A binder for this site on a type II toxin-antitoxin system RelE/ParE family toxin faces a mixed chemical problem. Acidic and basic side chains lie among aromatic and aliphatic ones, so covering the nonpolar surface risks burying a charge without a partner.

The target sequence is: MSWGWEYEPDQASVVGGAPEAFVALVETAVAEIVRAAEALYLDGTLYEGPNPRAATAYVDDGMFVYLIVVRSERVYVLQTTHLPAH

The starting antibody Fv is: VH: EVQLVQSGAEVKKPGESLKISCKGSGYSFTNSYIGWVRQMPGKGLEWMGDIYPLISDTTYSEKFKVQVTISADKSISTAYLQWSSLKASDTAMYYCARQDFDEDTGLSTGLQYWGQGTLVTVSS VL: DIVMTQTPLSLSVTPGQPASISCRSSQSLQSRDGNNLLHWYLQKPGQSPQLLIYKASNRYSGVPDRFSGSGSGTDFTLKISRVEAEDVGVYYCSQTLKAPITFGQGTKVEIK

The predicted pose of the binder on its target:
């Protein structure tokens, strides 16, 4: 199994209706979170990783809620909120 | 208060299917690992696997991964343990238990809440 | 899999006397943060297991202070300072450092 990310429950539910540019920023940011998690939780960390807890990340015009699940080597994007500038 | 309430005892014949349940209440069901523990008659405890219901993330003990299916229905806060074809050697008590974690470190504090158990008897 | 080995497997104790149960693991149970992910359970006759001690030495809520846990790494001990009739049952150690969660064989404690 290798680290990756996905929308939970699916893309339409999480980002449906959001502008493509905003979605691209979210997907770029979550890819960075995946790389950071992979580096932090190299082998032997199944239960050593923290209990999954929702966290918030920010992009230029909004935010998203994500969950790192170390045992599955996955980051789940649970919610997005688009906050247009001025 | 946190409660785990399991389905009732079962008497089955070899080859039959079975799905037993564990209903959680008093906590955020989808955001906690629920596991299953087997206890064969007169024997010790064996962890079978668990599930994180929010994302249906399951982990199995190698011994059990092809023998049972662990699942959950978030809408009714219920976890399941399921066999497609029971064997006499499946006769045992089955517990569900919630794994808890230290708020500060996020590290496991063990299985703090247990269901009452479901006795499964498989005999010809 | 991390193998958990308890000794003794059976213990007969005069009421009011101390009891001690040893648990050894095949690998260190110490996390990166220095915590020992070793827990103790009691299963009274006819009941579900109940947590007594978590992370080697922390008493769970409602557990009498006659129960104490100690040890680190691979060697752990549960002590009961004065055994009472209600303490009869089977005691299990367990680790949650790595999946699969594993248990010791159990130590049956009886009153003689």
């Amino acid at each position: 199994m290798s680290w990756g990310w996905e929308y939970e429950p699916d893309q339409a539910s999480v980002v449906g209706g959001a502008p493509e540019a905003f979605v691209a920023l979210v997907e770029t940011a979550v890819a960075e979170i995946v790389r950071a998690a992979e580096a932090l939780y190299l082998d032997g960390t199944l239960y050593e990783g923290p209990n999954p807890r929702a966290a918030t990340a920010y992009v230029d015009d909004g935010m998203f809620v994500y969950l790192i699940v170390v045992r599955s080597e996955r980051v789940y994007v649970l919610q997005t909120t688009h906050l247009p500038a001025h | 208060e946190v409660q785990l309430v399991q389905s009732g005892a079962e008497v089955k014949k070899p080859g039959e299917s079975l799905k037993i349940s564990c209903k959680g209440s008093g906590y955020s069901f989808t955001n906690s690992y629920i596991g299953w523990v087997r206890q064969m008659p007169g024997k010790g405890l064996e962890w079978m696997g668990d599930i994180y219901p929010l994302i249906s993330d399951t982990t199995y003990s190698e011994k059990f991964k092809v023998q049972v299916t662990i699942s959950a229905d978030k809408s009714i806060s219920t976890a399941y343990l399921q066999w497609s074809s029971l064997k006499a050697s499946d006769t045992a008590m089955y517990y569900c238990a919630r794994q808890d974690f230290d708020e500060d470190t996020g590290l496991s504090t063990g299985l703090q809440y247990w269901g009452q158990g479901t006795l499964v008897t498989v005999s010809s | 899999d991390i193998v958990m080995t308890q000794t003794p497997l059976s213990l007969s104790v005069t009421p009011g006397q101390p009891a001690s149960i040893s648990c050894r693991s095949s690998q260190s149970l110490q996390s990166r943060d220095g915590n020992n992910l070793l827990h103790w359970y009691l299963q009274k006759p006819g009941q579900s297991p109940q947590l007594l001690i978590y992370k080697a030495s922390n008493r769970y809520s409602g557990v009498p202070d006659r129960f104490s846990g100690s040890g680190s790494g691979t060697d752990f001990t549960l002590k009961i300072s004065r055994v009472e009739a209600e303490d009869v049952g089977v005691y299990y150690c367990s680790q949650t450092l790595k999946a699969p969660i594993t248990f010791g064989q159990g130590t049956k404690v009886e009153i003689k």

Binder residues are marked HC for the heavy chain or LC for the light chain, and numbering runs sequentially along each chain. Every structure here, and every verdict on whether a swap helps, hurts or leaves binding alone, comes from computation and not from measurement. Each step is compared with the parent, the best design up to that point.

Q: What does HC N31T/I55W/T59Y do? HC Asn31 in CDR-H1 grazes target Asn51. In CDR-H2, HC Ile55 rests against target Glu8, Val69 and Tyr76, and HC Thr59 hydrogen-bonds to target Arg71.

A: The trio is predicted to weaken binding, and the parent stays. No reliable bound structure emerges, so the contacts cannot say which swap is responsible.

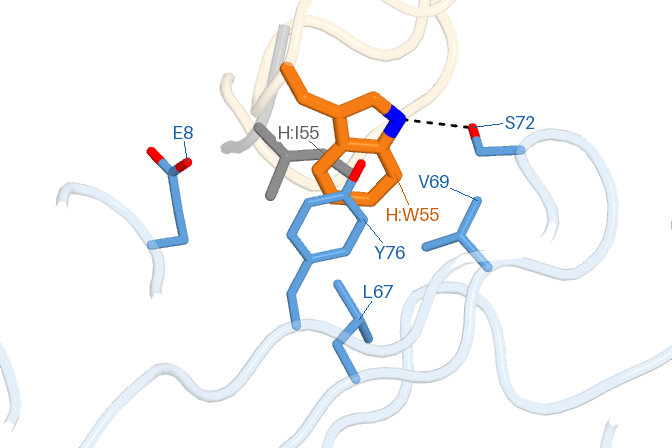
HC I55W is shown near target Glu8, Val69 and Tyr76, with the old side chain gray, the new one orange and target residues blue. These views use one predicted model apiece and draw its polar contacts as dashes; the description keeps to bonds found in a majority of the models.

Q: How does HC Y52K/T59S/E103W fare? HC Tyr52 in CDR-H2 lies against target Pro52, HC Thr59 bonds to target Arg71, and HC Glu103 in CDR-H3 just reaches target Arg53.

A: It too is predicted to weaken binding and is dropped. Its placement is uncertain. Losing an aromatic ring against proline could be costly, but the three effects cannot be separated.

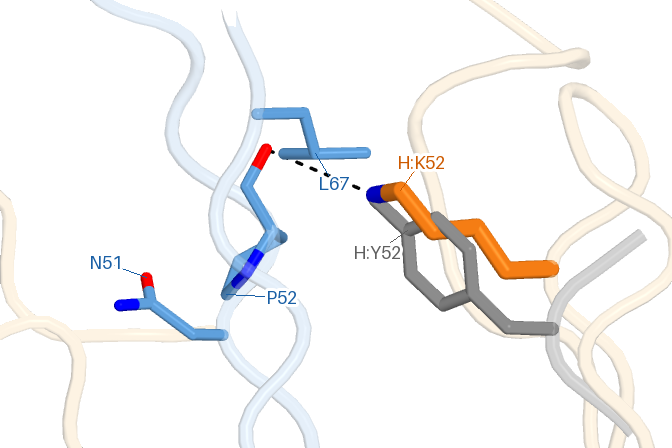
HC Y52K is shown beside target Asn51, Pro52 and Leu67.

Q: What follows from LC R32Y? LC Arg32, in CDR-L1, brushes target Leu40, Tyr41, Thr45, Glu48 and Gly49.

A: Tyrosine is predicted to weaken binding, so arginine remains. The new contacts are unresolved, though a flexible cation may suit the neighbourhood of target Glu48 better than a neutral ring.

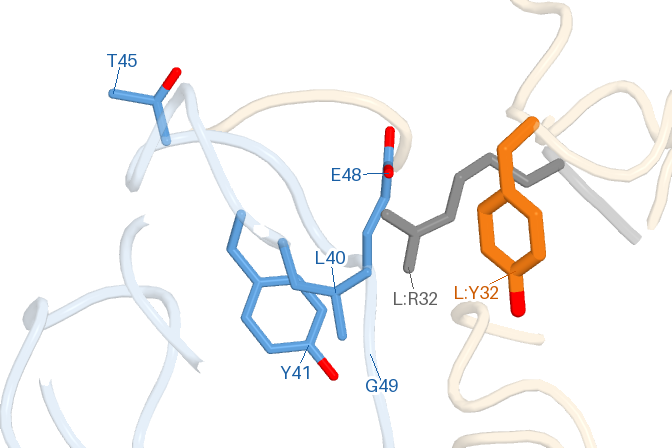
LC R32Y is shown with target Leu40, Tyr41, Thr45, Glu48 and Gly49.

Q: HC Asp102 in CDR-H3 has no lasting contact with the target. What happens with HC D102W?

A: The swap is predicted to weaken binding and is set aside. There is no dependable model of this complex, and contacts do not explain the result.

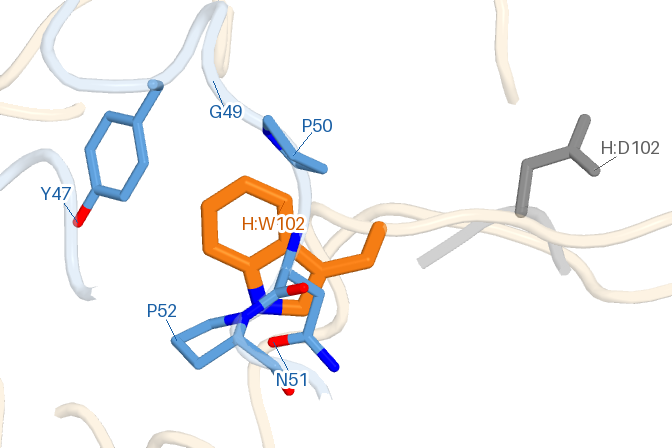
HC D102W is overlaid on the parent's pose, near target Tyr47, Pro50 and Asn51.

Q: What about HC I55V, which trims one carbon from the side chain touching target Glu8, Val69 and Tyr76?

A: This is predicted to strengthen binding, and the variant becomes the parent. HC Val55 sits against target Glu8, Leu67 and Tyr76. HC Asp57 now touches and hydrogen-bonds to target Tyr76, and LC Arg32 bonds to the backbone of target Leu40, while HC Thr59 loses its bond to target Arg71. The smaller side chain probably lets CDR-H2 settle more comfortably against the target's strands.

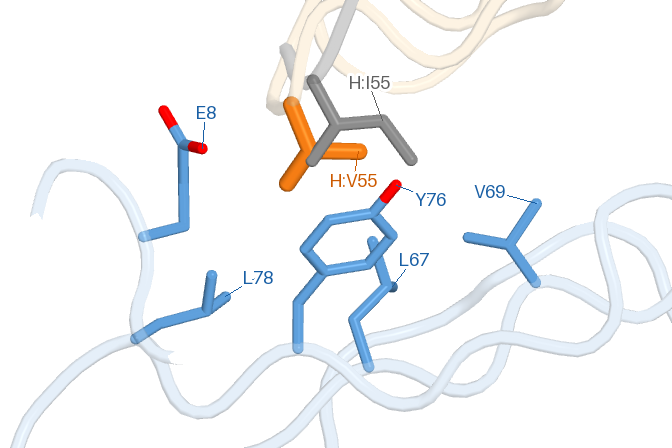
HC I55V is shown among target Glu8, Leu67, Val69, Tyr76 and Leu78.

Q: What comes of HC Y33I/V55F together with LC R32N? HC Tyr33 in CDR-H1 leans on target Pro52 and Arg71, and HC Val55 on target Glu8, Leu67 and Tyr76. LC Arg32 bonds to the backbone of target Leu40 and forms salt bridges with target Asp43 and Glu48.

A: The combination is predicted to weaken binding greatly, leaving the parent in place. No trustworthy pose is found. A lost ring, added bulk and a lost charge could each contribute.

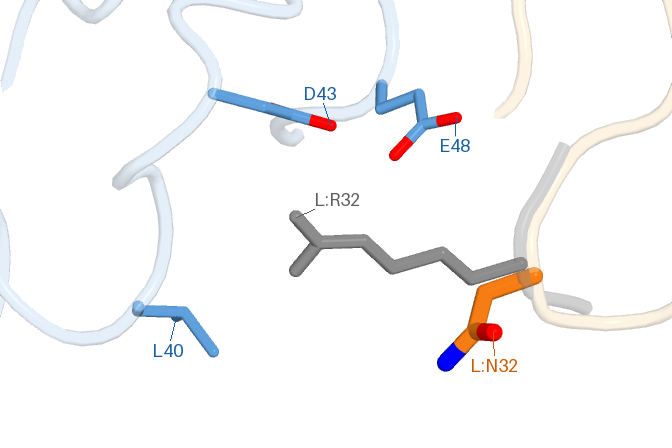
LC R32N is overlaid on the parent's pose beside target Leu40, Asp43 and Glu48.

Q: And LC R32K alone, replacing the arginine that engages target Leu40, Asp43 and Glu48?

A: Predicted binding is about unchanged, and the parent keeps arginine. LC Lys32 lies against target Glu48 and makes a backbone hydrogen bond to it, while LC Ala99 loses touch with target Tyr47. A long, positive side chain may matter more here than any particular salt bridge.

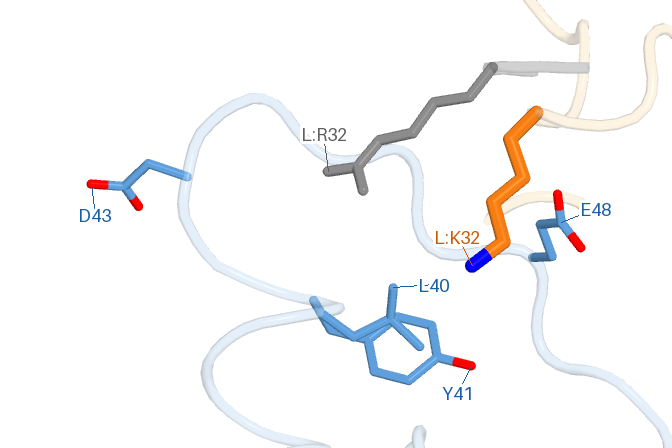
LC R32K is shown with target Leu40, Tyr41, Asp43 and Glu48.

Q: How does HC D50E/Q99E/F101Y compare? HC Asp50 in CDR-H2 forms a salt bridge with target Arg71. In CDR-H3, HC Gln99 hydrogen-bonds to that same arginine, and HC Phe101 rests on target Asn51.

A: Together the swaps are predicted to strengthen binding, and all three carry forward. HC Glu50 keeps the salt bridge and hydrogen-bonds to target Tyr47, HC Glu99 also pairs with target Arg71, and HC Tyr101 adds a hydrogen bond to target Asn51. LC Arg32 gives up its salt bridge to target Glu48. Fuller charge pairing around target Arg71 is a plausible cause, though this step isolates no single swap.

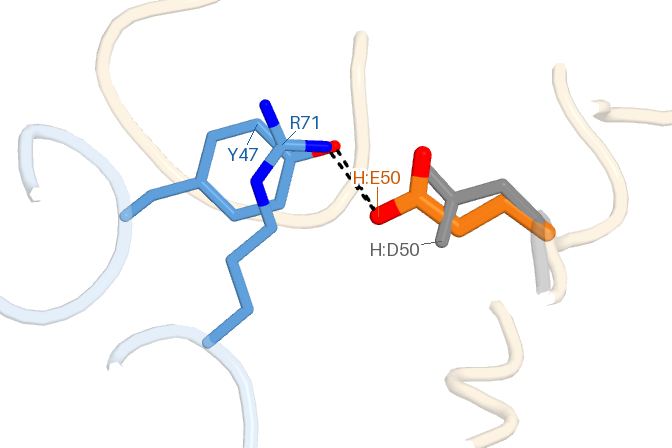
HC D50E is shown beside target Tyr47 and Arg71.

Q: What is the effect of HC Y101Q/T105S with LC L97V? HC Tyr101 touches and bonds to target Asn51, and HC Thr105 in CDR-H3 skims target Pro50. LC Leu97 in CDR-L3 lies against target Glu48, their backbones joined by a hydrogen bond.

A: This set is predicted to weaken binding and is not kept. HC Gln101 still touches target Asn51 but makes no hydrogen bond, HC Ser105 grazes target Glu48 through Pro50, and LC Val97 only brushes target Tyr47. The backbone bond to target Glu48 disappears, as does one between HC Gly106 and target Asn51, suggesting a looser hold on this target loop.

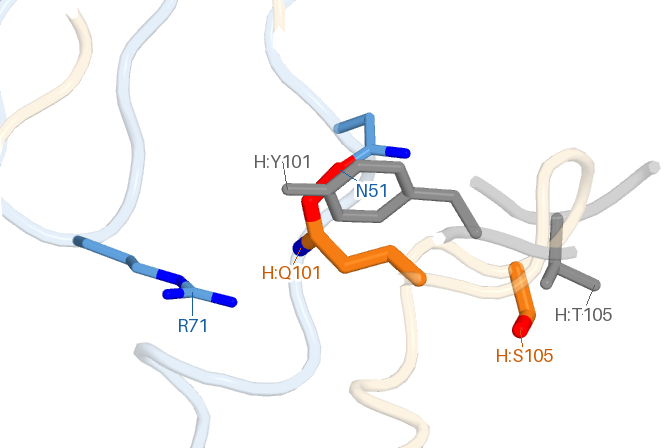
HC Y101Q/T105S is shown with target Asn51 and Arg71.

Q: What does LC L97W do to the design, replacing the leucine that meets target Glu48 through packing and a backbone bond?

A: Tryptophan is predicted to strengthen binding and joins the parent. LC Trp97 keeps the backbone bond and covers target Leu46 and Tyr47. HC Leu107 also reaches target Tyr47, HC Glu103 gains a backbone hydrogen bond to target Arg53, and HC Tyr101 shifts its hydrogen bond from target Asn51 to Arg71. LC Arg32 releases target Leu40, and LC Ala99 leaves target Tyr47. The broad indole probably covers this nonpolar patch better than a smaller aliphatic group can.

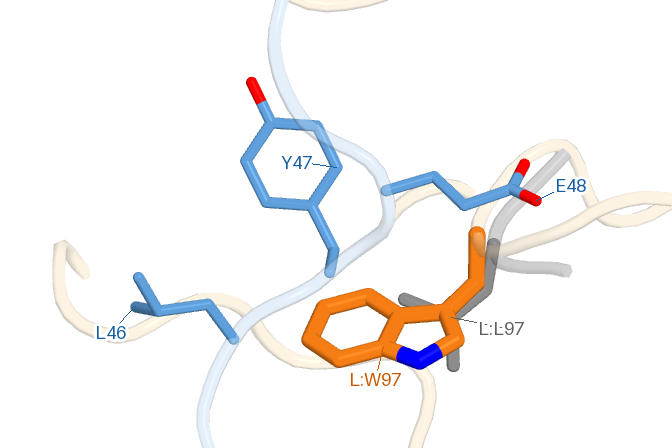
LC L97W is shown beside target Leu46, Tyr47 and Glu48.

Q: HC Glu99 forms a salt bridge with target Arg71. What happens when HC E99Q restores the starting residue?

A: The reversal is predicted to weaken binding, so glutamate stays. HC Gln99 makes only glancing contact with target Tyr47 and Arg71, and LC Lys98 parts from target Glu48. Because the amide and the acid are similar in size, this single swap points to the charge as the useful feature.

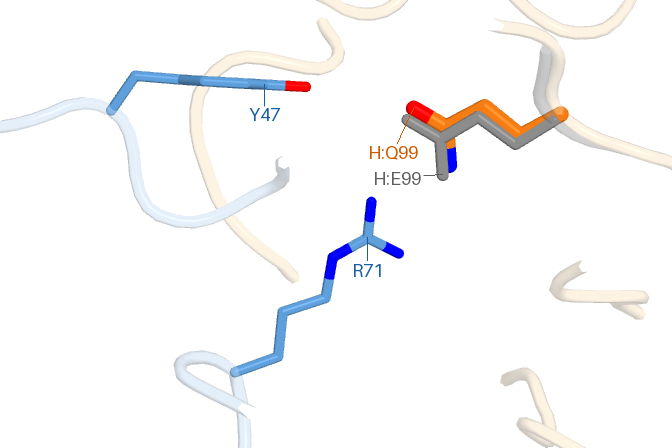
HC E99Q is shown with target Tyr47 and Arg71.

Q: What about HC E50R, where HC Glu50 lies against target Arg71 and forms a salt bridge with it?

A: It is predicted to weaken binding sharply and is discarded. HC Arg50 puts a positive charge close to target Arg71. HC Asp57 loses target Val69, HC Gly106 its backbone bond to target Asn51, and LC Lys98 its contact with target Glu48. Repulsion likely unsettles the wider interface.

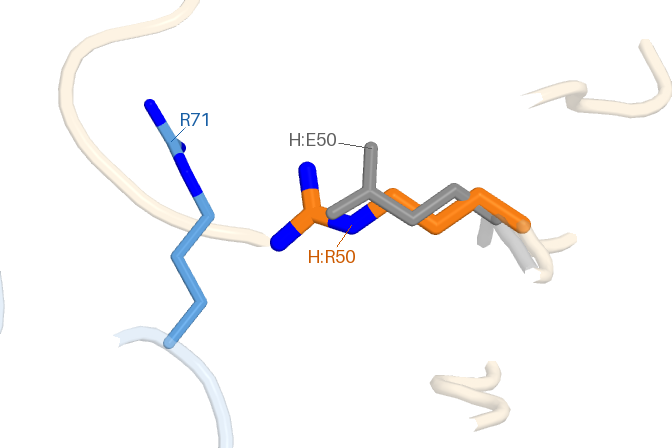
HC E50R is shown next to target Arg71.

Q: How does HC V55W fare, at the valine touching target Glu8, Leu67 and Tyr76?

A: The swap is predicted to weaken binding by a wide margin, and valine is retained. The bound arrangement is unclear, but limited room is a reasonable inference. Valine outranks isoleucine here, and both earlier combinations with an aromatic residue at this position also fall behind their parents.

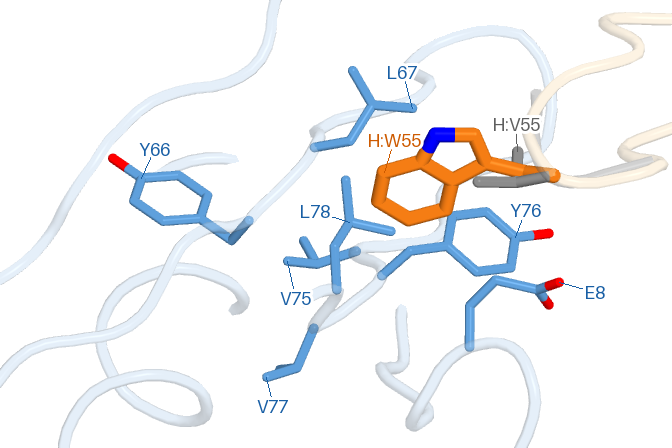
HC V55W is overlaid on the parent's pose among target Glu8, Leu67, Tyr76 and Leu78.

Q: LC Lys98 in CDR-L3 rests against target Glu48. What results from LC K98E?

A: Reversing the charge is predicted to weaken binding, so lysine stays. LC Glu98 holds no persistent target contact, and LC Trp97 slips off target Tyr47. The new acid is probably repelled by target Glu48, disturbing its neighbour in the loop.

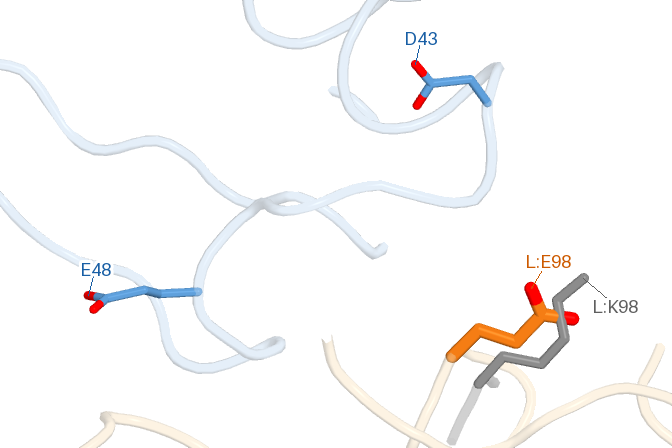
LC K98E is shown with target Asp43 and Glu48.

Q: What does LC R32S do, now that LC Arg32 lies against target Leu46?

A: Serine is predicted to weaken binding, and the parent stands. LC Ser32 makes no stable contact. LC Trp97 gains contact with target Glu48, but it, LC Leu37 and HC Leu107 all lose target Tyr47. The long side chain may help seat the surrounding residues on that tyrosine.

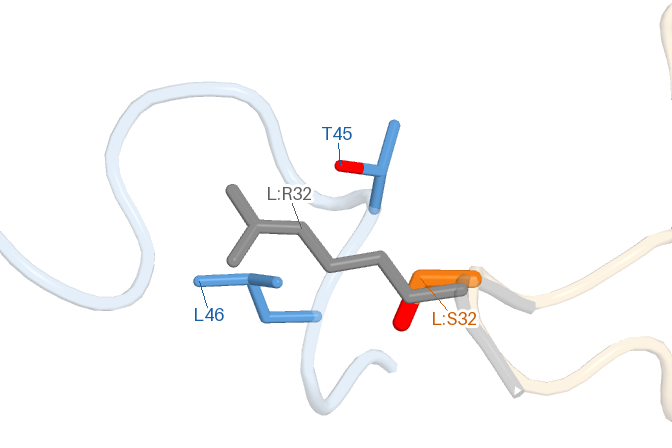
LC R32S is shown beside target Thr45 and Leu46.

The best design of the series carries HC D50E/I55V/Q99E/F101Y and LC L97W. It is predicted to bind far more strongly than the start, and its interface is modelled with confidence.

Its sequence is: VH: EVQLVQSGAEVKKPGESLKISCKGSGYSFTNSYIGWVRQMPGKGLEWMGEIYPLVSDTTYSEKFKVQVTISADKSISTAYLQWSSLKASDTAMYYCAREDYDEDTGLSTGLQYWGQGTLVTVSS VL: DIVMTQTPLSLSVTPGQPASISCRSSQSLQSRDGNNLLHWYLQKPGQSPQLLIYKASNRYSGVPDRFSGSGSGTDFTLKISRVEAEDVGVYYCSQTWKAPITFGQGTKVEIK

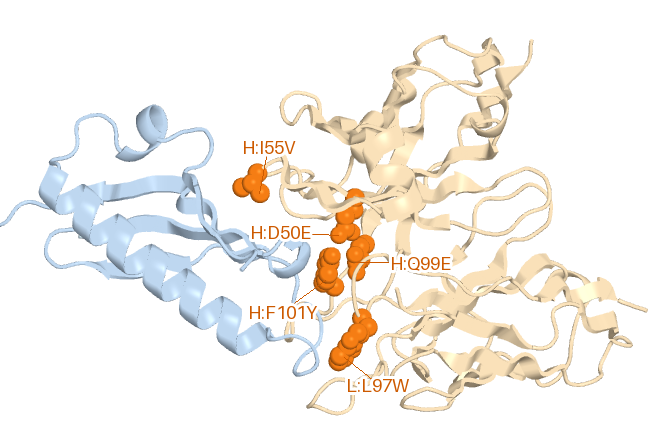
The whole final complex is shown with the target pale blue, the binder pale orange and the side chains that differ from the start as orange spheres.

The predictions favor acidic side chains around target Arg71, supplied by HC Glu50 and HC Glu99. The case for the charge of HC Glu99 is direct, whereas the advantages of HC Glu50 over aspartate and HC Tyr101 over phenylalanine are never tested alone. Nearby, the rings of HC Tyr33 and HC Tyr52 cover target Pro52. Against the target's strands, the preference is for a small nonpolar residue, HC Val55, with HC Asp57 bonding to target Ser72 and Tyr76.

Along the target loop from Leu46 to Glu48, the predictions favor a large aromatic, LC Trp97, supported by long positive side chains: LC Lys98, and arginine or lysine at LC position 32. They argue against a positive charge at HC 50, a neutral amide at HC 99, bulk at HC 55, tryptophan at HC 102, an acid at LC 98, and serine or tyrosine at LC 32.